# Mutations in a minibinder against a Mesorhizobium DUF4304 protein

The target was the DUF4304 domain-containing protein from Mesorhizobium.

Target sequence: MSGGEEAIVQALVETASHYGFRGVRAKNFYREWPETICVLNLQKSSWGPQFYINAAVWFARLGPERRPKEYNCHIRWRVNSQMEDEQSKAFEQALNLEHPLPDDQRLSLIKDGVDAYGFRLLSRCDSEEAALRVADECEPQVMVALAARSQEKAN

Starting binder sequence: MTDEEKKKELRKKAKKLIKKMIKLEPKKEKQYKKLAKFVLEGGNESVEYLEYSVIFLTEMVERLKKQ

Computed backbone of the complex, before any changes:
Amino acid sequence: MSGGEEAIVQALVETASHYGFRGVRAKNFYREWPETICVLNLQKSSWGPQFYINAAVWFARLGPERRPKEYNCHIRWRVNSQMEDEQSKAFEQALNLEHPLPDDQRLSLIKDGVDAYGFRLLSRCDSEEAALRVADECEPQVMVALAARSQEKAN
Amino acid sequence: MTDEEKKKELRKKAKKLIKKMIKLEPKKEKQYKKLAKFVLEGGNESVEYLEYSVIFLTEMVERLKKQ
Repeated sequence: MSGGEEAIVQALVETASHYGFRGVRAKNFYREWPETICVLNLQKSSWGPQFYINAAVWFARLGPERRPKEYNCHIRWRVNSQMEDEQSKAFEQALNLEHPLPDDQRLSLIKDGVDAYGFRLLSRCDSEEAALRVADECEPQVMVALAARSQEKAN
Repeated sequence: MTDEEKKKELRKKAKKLIKKMIKLEPKKEKQYKKLAKFVLEGGNESVEYLEYSVIFLTEMVERLKKQ
């Protein structure tokens, strides 16, 4: 693992720990509440040494998964889509290992971004109703399943 | 149809859906372009990933038509 990638992983591990998320192979970080499973996902591009960070919420009533894949979740957003443009660009650059950046600066940029727009928002998603309110604040850069908006419950 | 052919069709459909959202809400074009990047960038799209993304986008377009 390169020094740049190590800085990205360190930022995620430290921030996840602060918010009570448990990491799985430093790629997915989970926290469970009775109604929701919250996911922070480190996605590696298959086209180069670029990463993306995604946040997602799984509604437990809609399926039995305990470690859902980020893209199968019922609410999904890309963390930097919620940032102002200047911060978003810096965050994307910090996730690009071809971009020259000191490791401590890379760590700080990633940590600040995932704190504010990843784990903090996910920590509010401790119920279906709360998760939908967070999703409404993230519109239109959020994907929300129709089933998550339905008030029907499995009997 | 091969998985690569399915992915190509699904990416094309996703792009069409994003263009429709921009037509329906031109003031949000910048935000919809960011959503397109989320769906289409990364290079690790499986057929399943793209299928779910198209479902999400289709539902979003239908919601916009009702507003």

All structures and binding effects were predicted by computation, and none was measured experimentally.

## The binder loop and its flanking helices

The first mutant carried aspartate in place of binder Gly43, a loop residue whose backbone hydrogen-bonded to target Ser46. The prediction was that, if this mutation went ahead, the starting design would be the better binder, so that design remained the running best. The aspartate rested against target Trp47, but the backbone bonds from binder positions 42 and 43 to target Ser45 and Ser46 disappeared. Glycine's flexibility may have allowed the loop to form them.

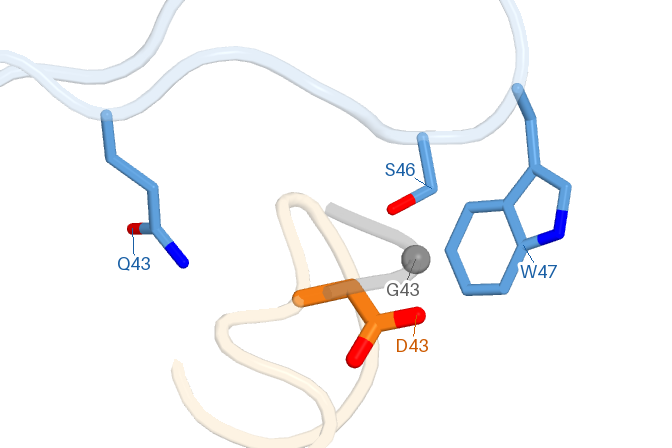
Aspartate in place of binder Gly43 near target Gln43, Ser46 and Trp47, with the old residue gray, the new one orange and target residues blue. Only one of the repeated predictions is pictured each time, with dashes for its possible hydrogen bonds; a bond that most other predictions lack is treated as absent in the text.

Histidines in place of binder Lys37 and Leu40 were combined with glutamine in place of Glu48. The original residues, respectively, formed a salt bridge with target Glu92, grazed Trp47, and packed against and hydrogen-bonded to Tyr71. With these mutations, predicted binding came out about equal to the running best, and they were not kept. Glutamine preserved the Tyr71 contacts, whereas neither histidine engaged the target steadily. New contacts from binder Glu41, including a salt bridge to target Arg78, may have offset lost bonds, among them those from the loop backbone.

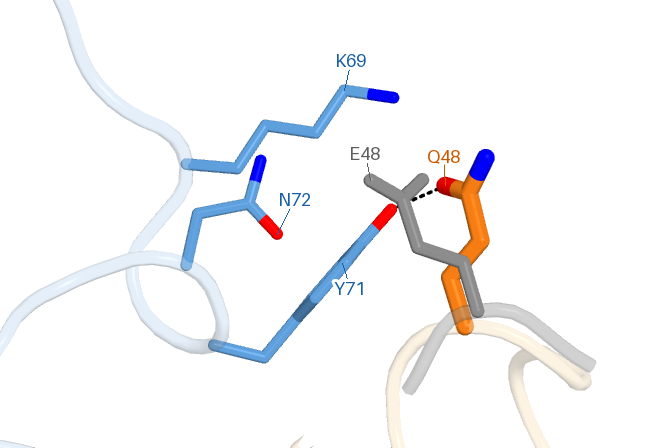
Glutamine in place of binder Glu48, with target Lys69, Tyr71 and Asn72.

Aspartate was tried in place of binder Arg63, which paired with target Glu139 from helix 3 but lay near the like-charged target Arg149. The computed verdict was neutral, and arginine stayed. Aspartate made no lasting contact, so losing an attraction and relieving a repulsion may have roughly cancelled.

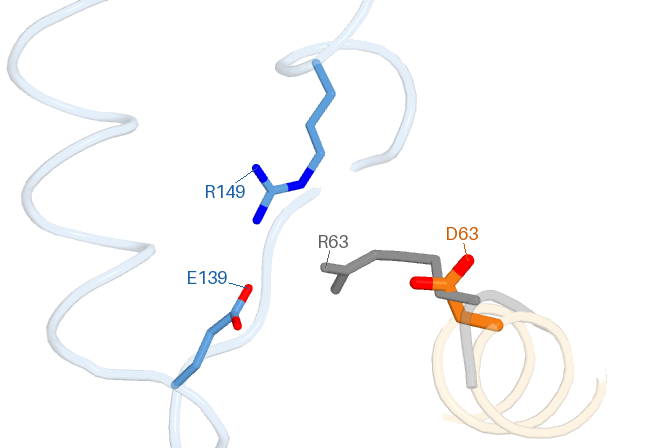
Aspartate in place of binder Arg63, with target Glu139 and Arg149.

## The helical face along target Arg76 and Glu139 to Ala145

The next mutant had arginine in place of binder Met60, which only brushed target Pro140 and Val142 from helix 3. If the mutation was adopted, the running best was expected to be outperformed, and Arg60 was carried forward. It formed a salt bridge with target Glu139, packed against Pro140 and hydrogen-bonded to the backbones of Pro140 and Val142. A long, cationic hydrogen-bond donor probably suited this cluster of oxygen atoms.

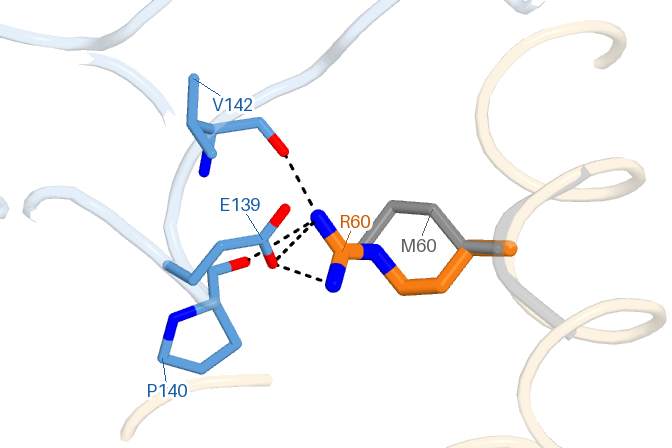
Arginine in place of binder Met60, with target Glu139, Pro140 and Val142.

Binder helix 3 then received phenylalanine in place of Tyr49, tryptophan in place of Phe56 and lysine in place of Arg63. Tyr49 had touched target Tyr71, Phe56 had covered target Arg76 and Met143 to Ala145, and Arg63 had paired with target Glu139. With this set, modelled binding came out far weaker than for the running best, and it was discarded. Phe49 added a contact with target Arg76, but Trp56 lost Arg76 and Ala145 while bonding to the Val144 backbone. Binder Lys63 found no steady partner, and Arg60 lost its bonds to the target backbone. The bulky indole may have disturbed its neighbors, although no mutation was isolated.

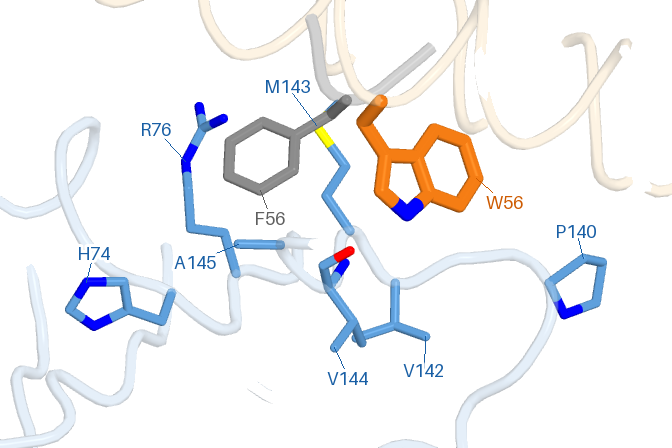
Tryptophan in place of binder Phe56, with target Arg76, Met143, Val144 and Ala145.

Arginine was assessed in place of binder Phe38, a helix 2 residue nestled against target Arg76, Trp77, Arg78 and Met143. The predicted verdict was a large loss, and phenylalanine was retained. The mutant could not be placed reliably on the target, leaving its contacts unknown. Replacing a well-packed ring with a positive charge beside target arginines was a plausible cause.

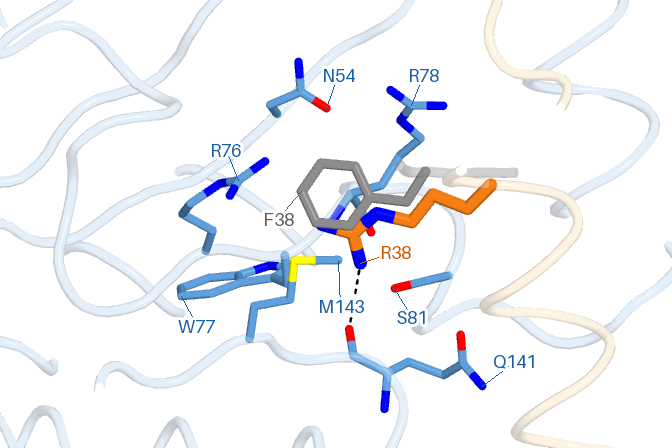
Arginine in place of binder Phe38, with target Arg76, Trp77, Arg78 and Met143.

Tyrosine was introduced alone in place of binder Phe56, whose ring lay against target Arg76, Met143, Val144 and Ala145. If it went ahead, the running best was predicted to be surpassed, so Tyr56 was kept alongside Arg60. The ring still met Arg76, Met143 and Ala145, and a hydrogen bond to the backbone of target Cys73 appeared. The hydroxyl probably added a polar anchor at little cost to packing.

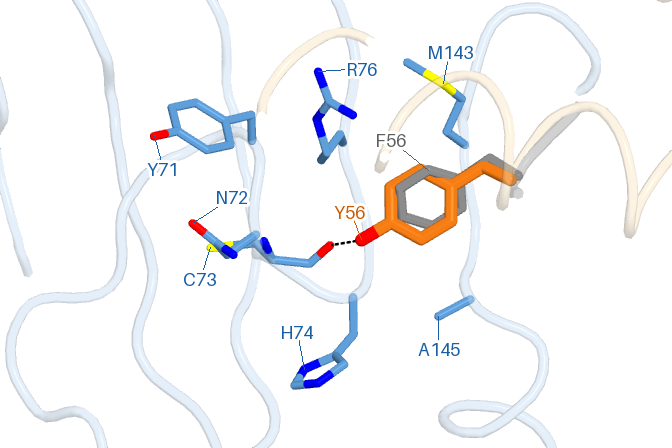
Tyrosine in place of binder Phe56, with target Cys73, Arg76, Met143 and Ala145.

Another mutant carried leucine in place of binder Lys34, which formed a salt bridge from helix 2 to target Asp85 and leaned on Gln141. With leucine, computed binding came out weaker than for the running best, and lysine stayed. Only a glancing contact with Gln141 remained, suggesting that this site favored lysine's charge and reach.

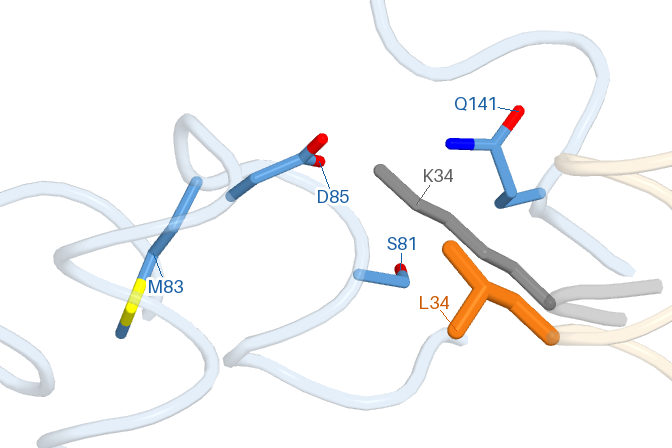
Leucine in place of binder Lys34, with target Asp85 and Gln141.

Tyrosine was evaluated in place of binder Ser53, a helix 3 residue hydrogen-bonded to target Arg76. The modelled verdict was a large loss, and the mutation was dropped. Tyrosine reached target Met143 but gave up the hydrogen bond, and binder Phe38 lost contact with target Arg76 and Trp77. The large ring may have crowded this patch, outweighing new contacts between binder Lys34 and target Ser81.

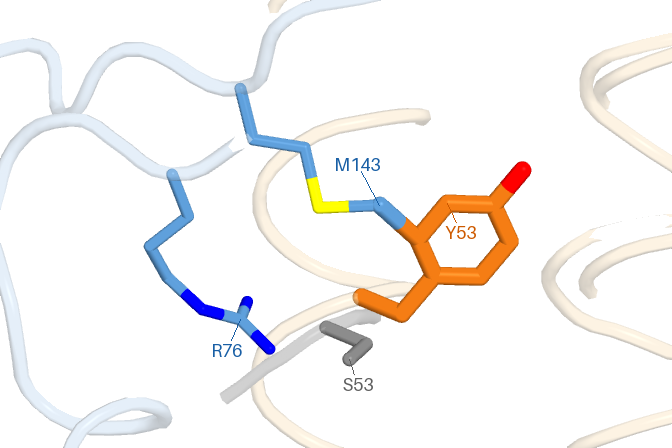
Tyrosine in place of binder Ser53, with target Arg76 and Met143.

The following mutant combined alanine in place of binder Val39 with asparagines in place of Tyr49 and Ser53. These residues had, respectively, touched target Met143, packed against Tyr71 and hydrogen-bonded to Arg76. If the set was accepted, the running best was expected to be outperformed, and all three mutations were carried forward. Ala39 scarcely reached target Met143, Asn49 still met Tyr71, and Asn53 kept the Arg76 bond while adding packing against Met143. Binder Leu35 also gained target Met143, and binder Phe38 gained target Asn54. The helices may have settled more snugly, but no single mutation could be credited.

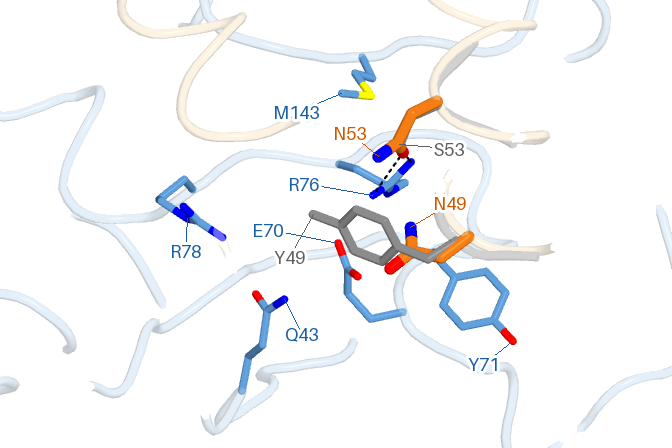
Asparagines in place of binder Tyr49 and Ser53, with target Tyr71, Arg76 and Met143.

## The loop and the residues around target Met143

Aspartate was tried in place of binder Glu41, a loop residue whose backbone hydrogen-bonded to target Tyr52. With the shorter acid, predicted binding came out about equal to the running best, which was retained. The bond persisted, consistent with its needing no particular side-chain length, and binder Arg11 gained a contact with target Trp47.

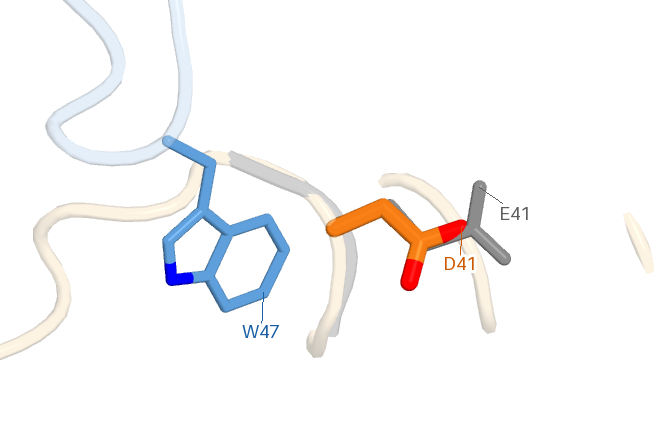
Aspartate in place of binder Glu41, with target Trp47.

Tryptophan was assessed in place of binder Asn53, which bonded to target Arg76 and lay against Met143. The computed verdict was a large loss, and asparagine stayed. Tryptophan touched Met143 without bonding to Arg76, and binder Leu35 and Phe38 both lost Met143, although binder Asn49 and Tyr56 gained contacts. As with tyrosine here, a bulky ring appeared to disrupt neighboring packing.

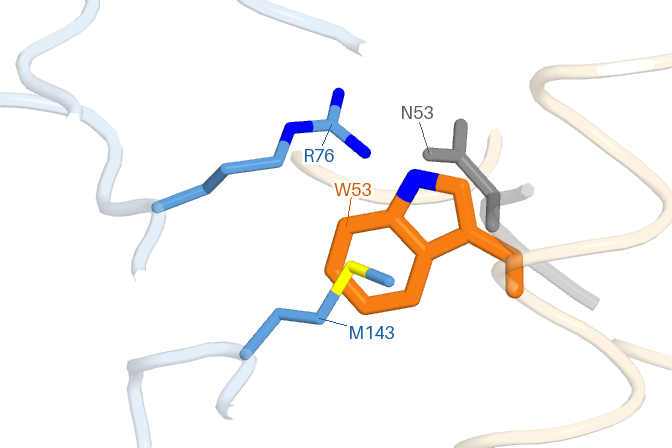
Tryptophan in place of binder Asn53, with target Arg76 and Met143.

The next mutant had tryptophan in place of binder Arg60, the partner of target Glu139 and of the Pro140 and Val142 backbones. If this mutation went ahead, the running best was predicted to be by far the better binder, so arginine was kept. Tryptophan retained only packing against Pro140, and binder Tyr56 lost a bond to the backbone of target Asn72. Together with the earlier methionine, this suggested that charge and hydrogen bonding mattered more here than hydrophobic bulk.

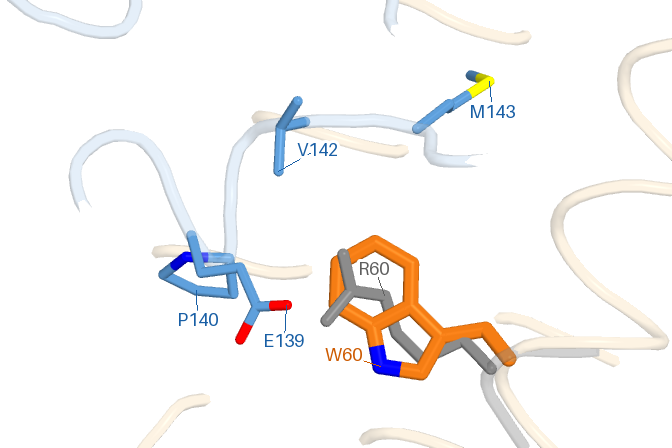
Tryptophan in place of binder Arg60, with target Glu139, Pro140 and Val142.

Threonine was introduced in place of binder Phe38, which by then contacted target Asn54, Arg76, Trp77, Arg78 and Met143. With threonine, modelled binding came out far weaker than for the running best, and the mutant was set aside. Only the Arg78 and Met143 contacts survived. Because both a long cation and a small neutral residue fared poorly, the broad aromatic surface was probably what this site favored.

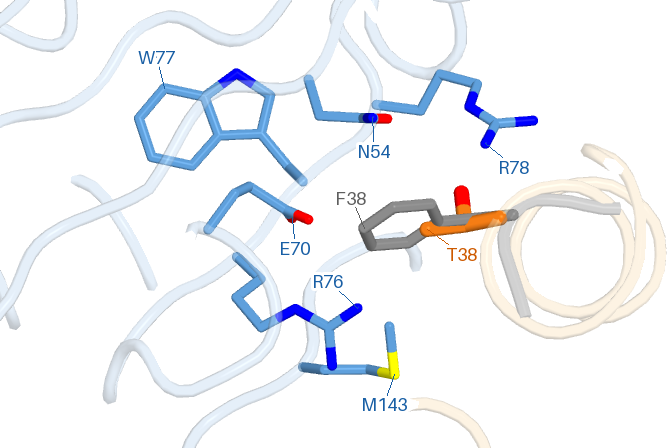
Threonine in place of binder Phe38, with target Asn54, Arg76, Trp77, Arg78 and Met143.

## The margins of the interface

Leucine was evaluated in place of binder Asn49, which rested against target Tyr71. The predicted verdict was a loss, and asparagine was retained. Leucine still met Tyr71, but binder Glu41 lost its bond to target Tyr52 and binder Asn44 released target Gln43, while new hydrogen bonds formed elsewhere. The cost may therefore have arisen indirectly, through a shift of the loop.

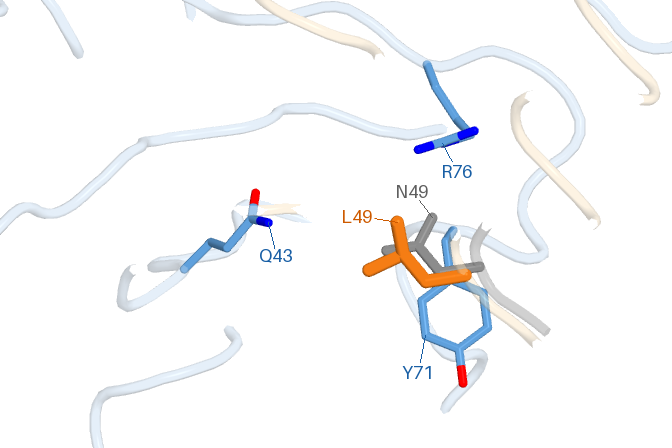
Leucine in place of binder Asn49, with target Gln43, Tyr71 and Arg76.

Serine was tried in place of binder Asn44, a loop residue that packed against target Gln43 and hydrogen-bonded to it and to the Lys44 backbone. If serine was adopted, the running best was expected to be matched, and no change was made. Both hydrogen bonds survived without the packing, suggesting that a small polar side chain sufficed.

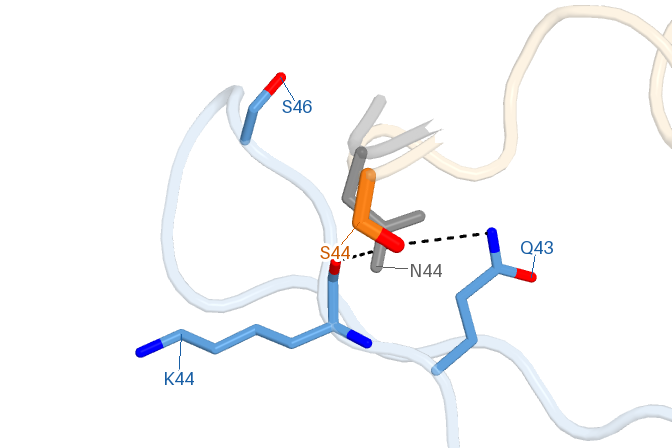
Serine in place of binder Asn44, with target Gln43, Lys44 and Ser46.

Another mutant carried arginine in place of binder Lys30, which formed a salt bridge from helix 2 to target Asp85. With arginine, computed binding came out about equal to the running best, and lysine stayed. Arginine made no persistent contact, so this salt bridge probably contributed little.

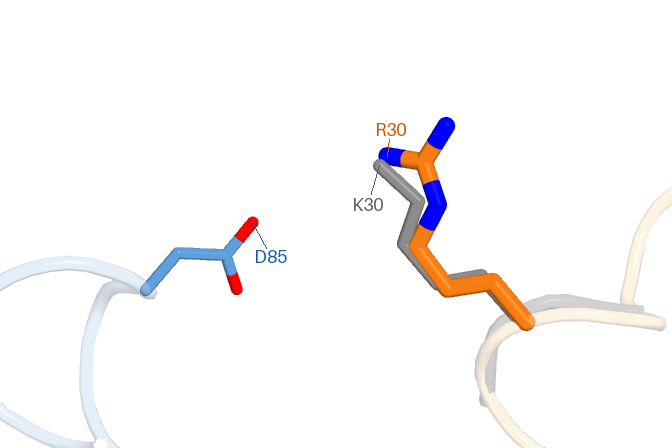
Arginine in place of binder Lys30, with target Asp85.

Tyrosine was assessed in place of binder Glu59, a helix 3 residue that touched target Leu146 and hydrogen-bonded to its backbone. The modelled verdict was a loss, and glutamate was kept. The ring lay against target Ala145 and Leu146, but this packing apparently did not repay the missing hydrogen bond.

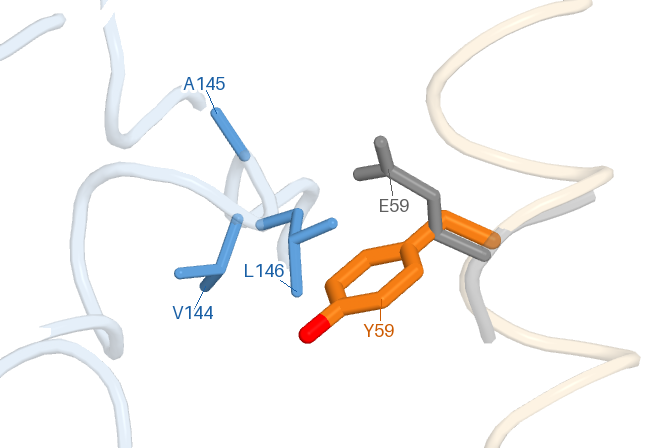
Tyrosine in place of binder Glu59, with target Val144, Ala145 and Leu146.

## The interface as a whole

The overall best design carried Ala39, Asn49, Asn53, Tyr56 and Arg60. It was predicted to bind far better than the starting design, and its interface was modelled with confidence.

Final binder sequence: MTDEEKKKELRKKAKKLIKKMIKLEPKKEKQYKKLAKFALEGGNESVENLEYNVIYLTERVERLKKQ

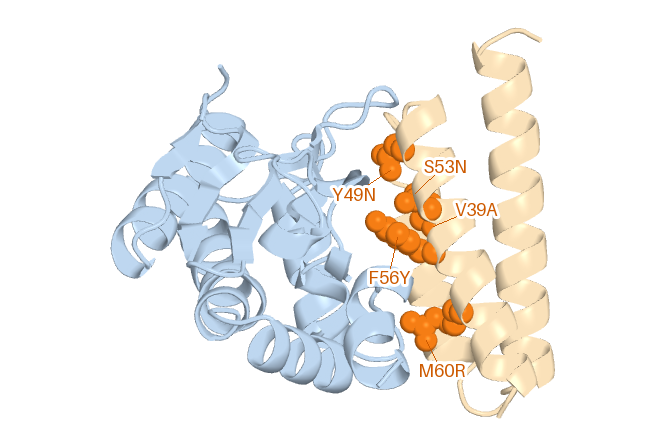
The final complex, with the target pale blue, the binder pale orange and side chains differing from the start as orange spheres.

The predictions favored binder aromatics against target Arg76 and Met143: phenylalanine at position 38 and tyrosine at 56, where it also bonded to the target backbone. Binder position 53 suited a compact polar partner for Arg76. Around this center, the preferred binder residues were Arg60 for target Glu139 and the nearby backbone, Lys34 for target Asp85, and Glu59 for the backbone of target Leu146. Glycine was favored over aspartate at binder position 43, and asparagine over leucine at 49, whereas positions 30, 41, 44 and 63 tolerated the single mutations tried. The predictions argued most strongly against removing the ring at 38, adding a bulky ring at 53, or trading the polar contacts at 60 for hydrophobic bulk.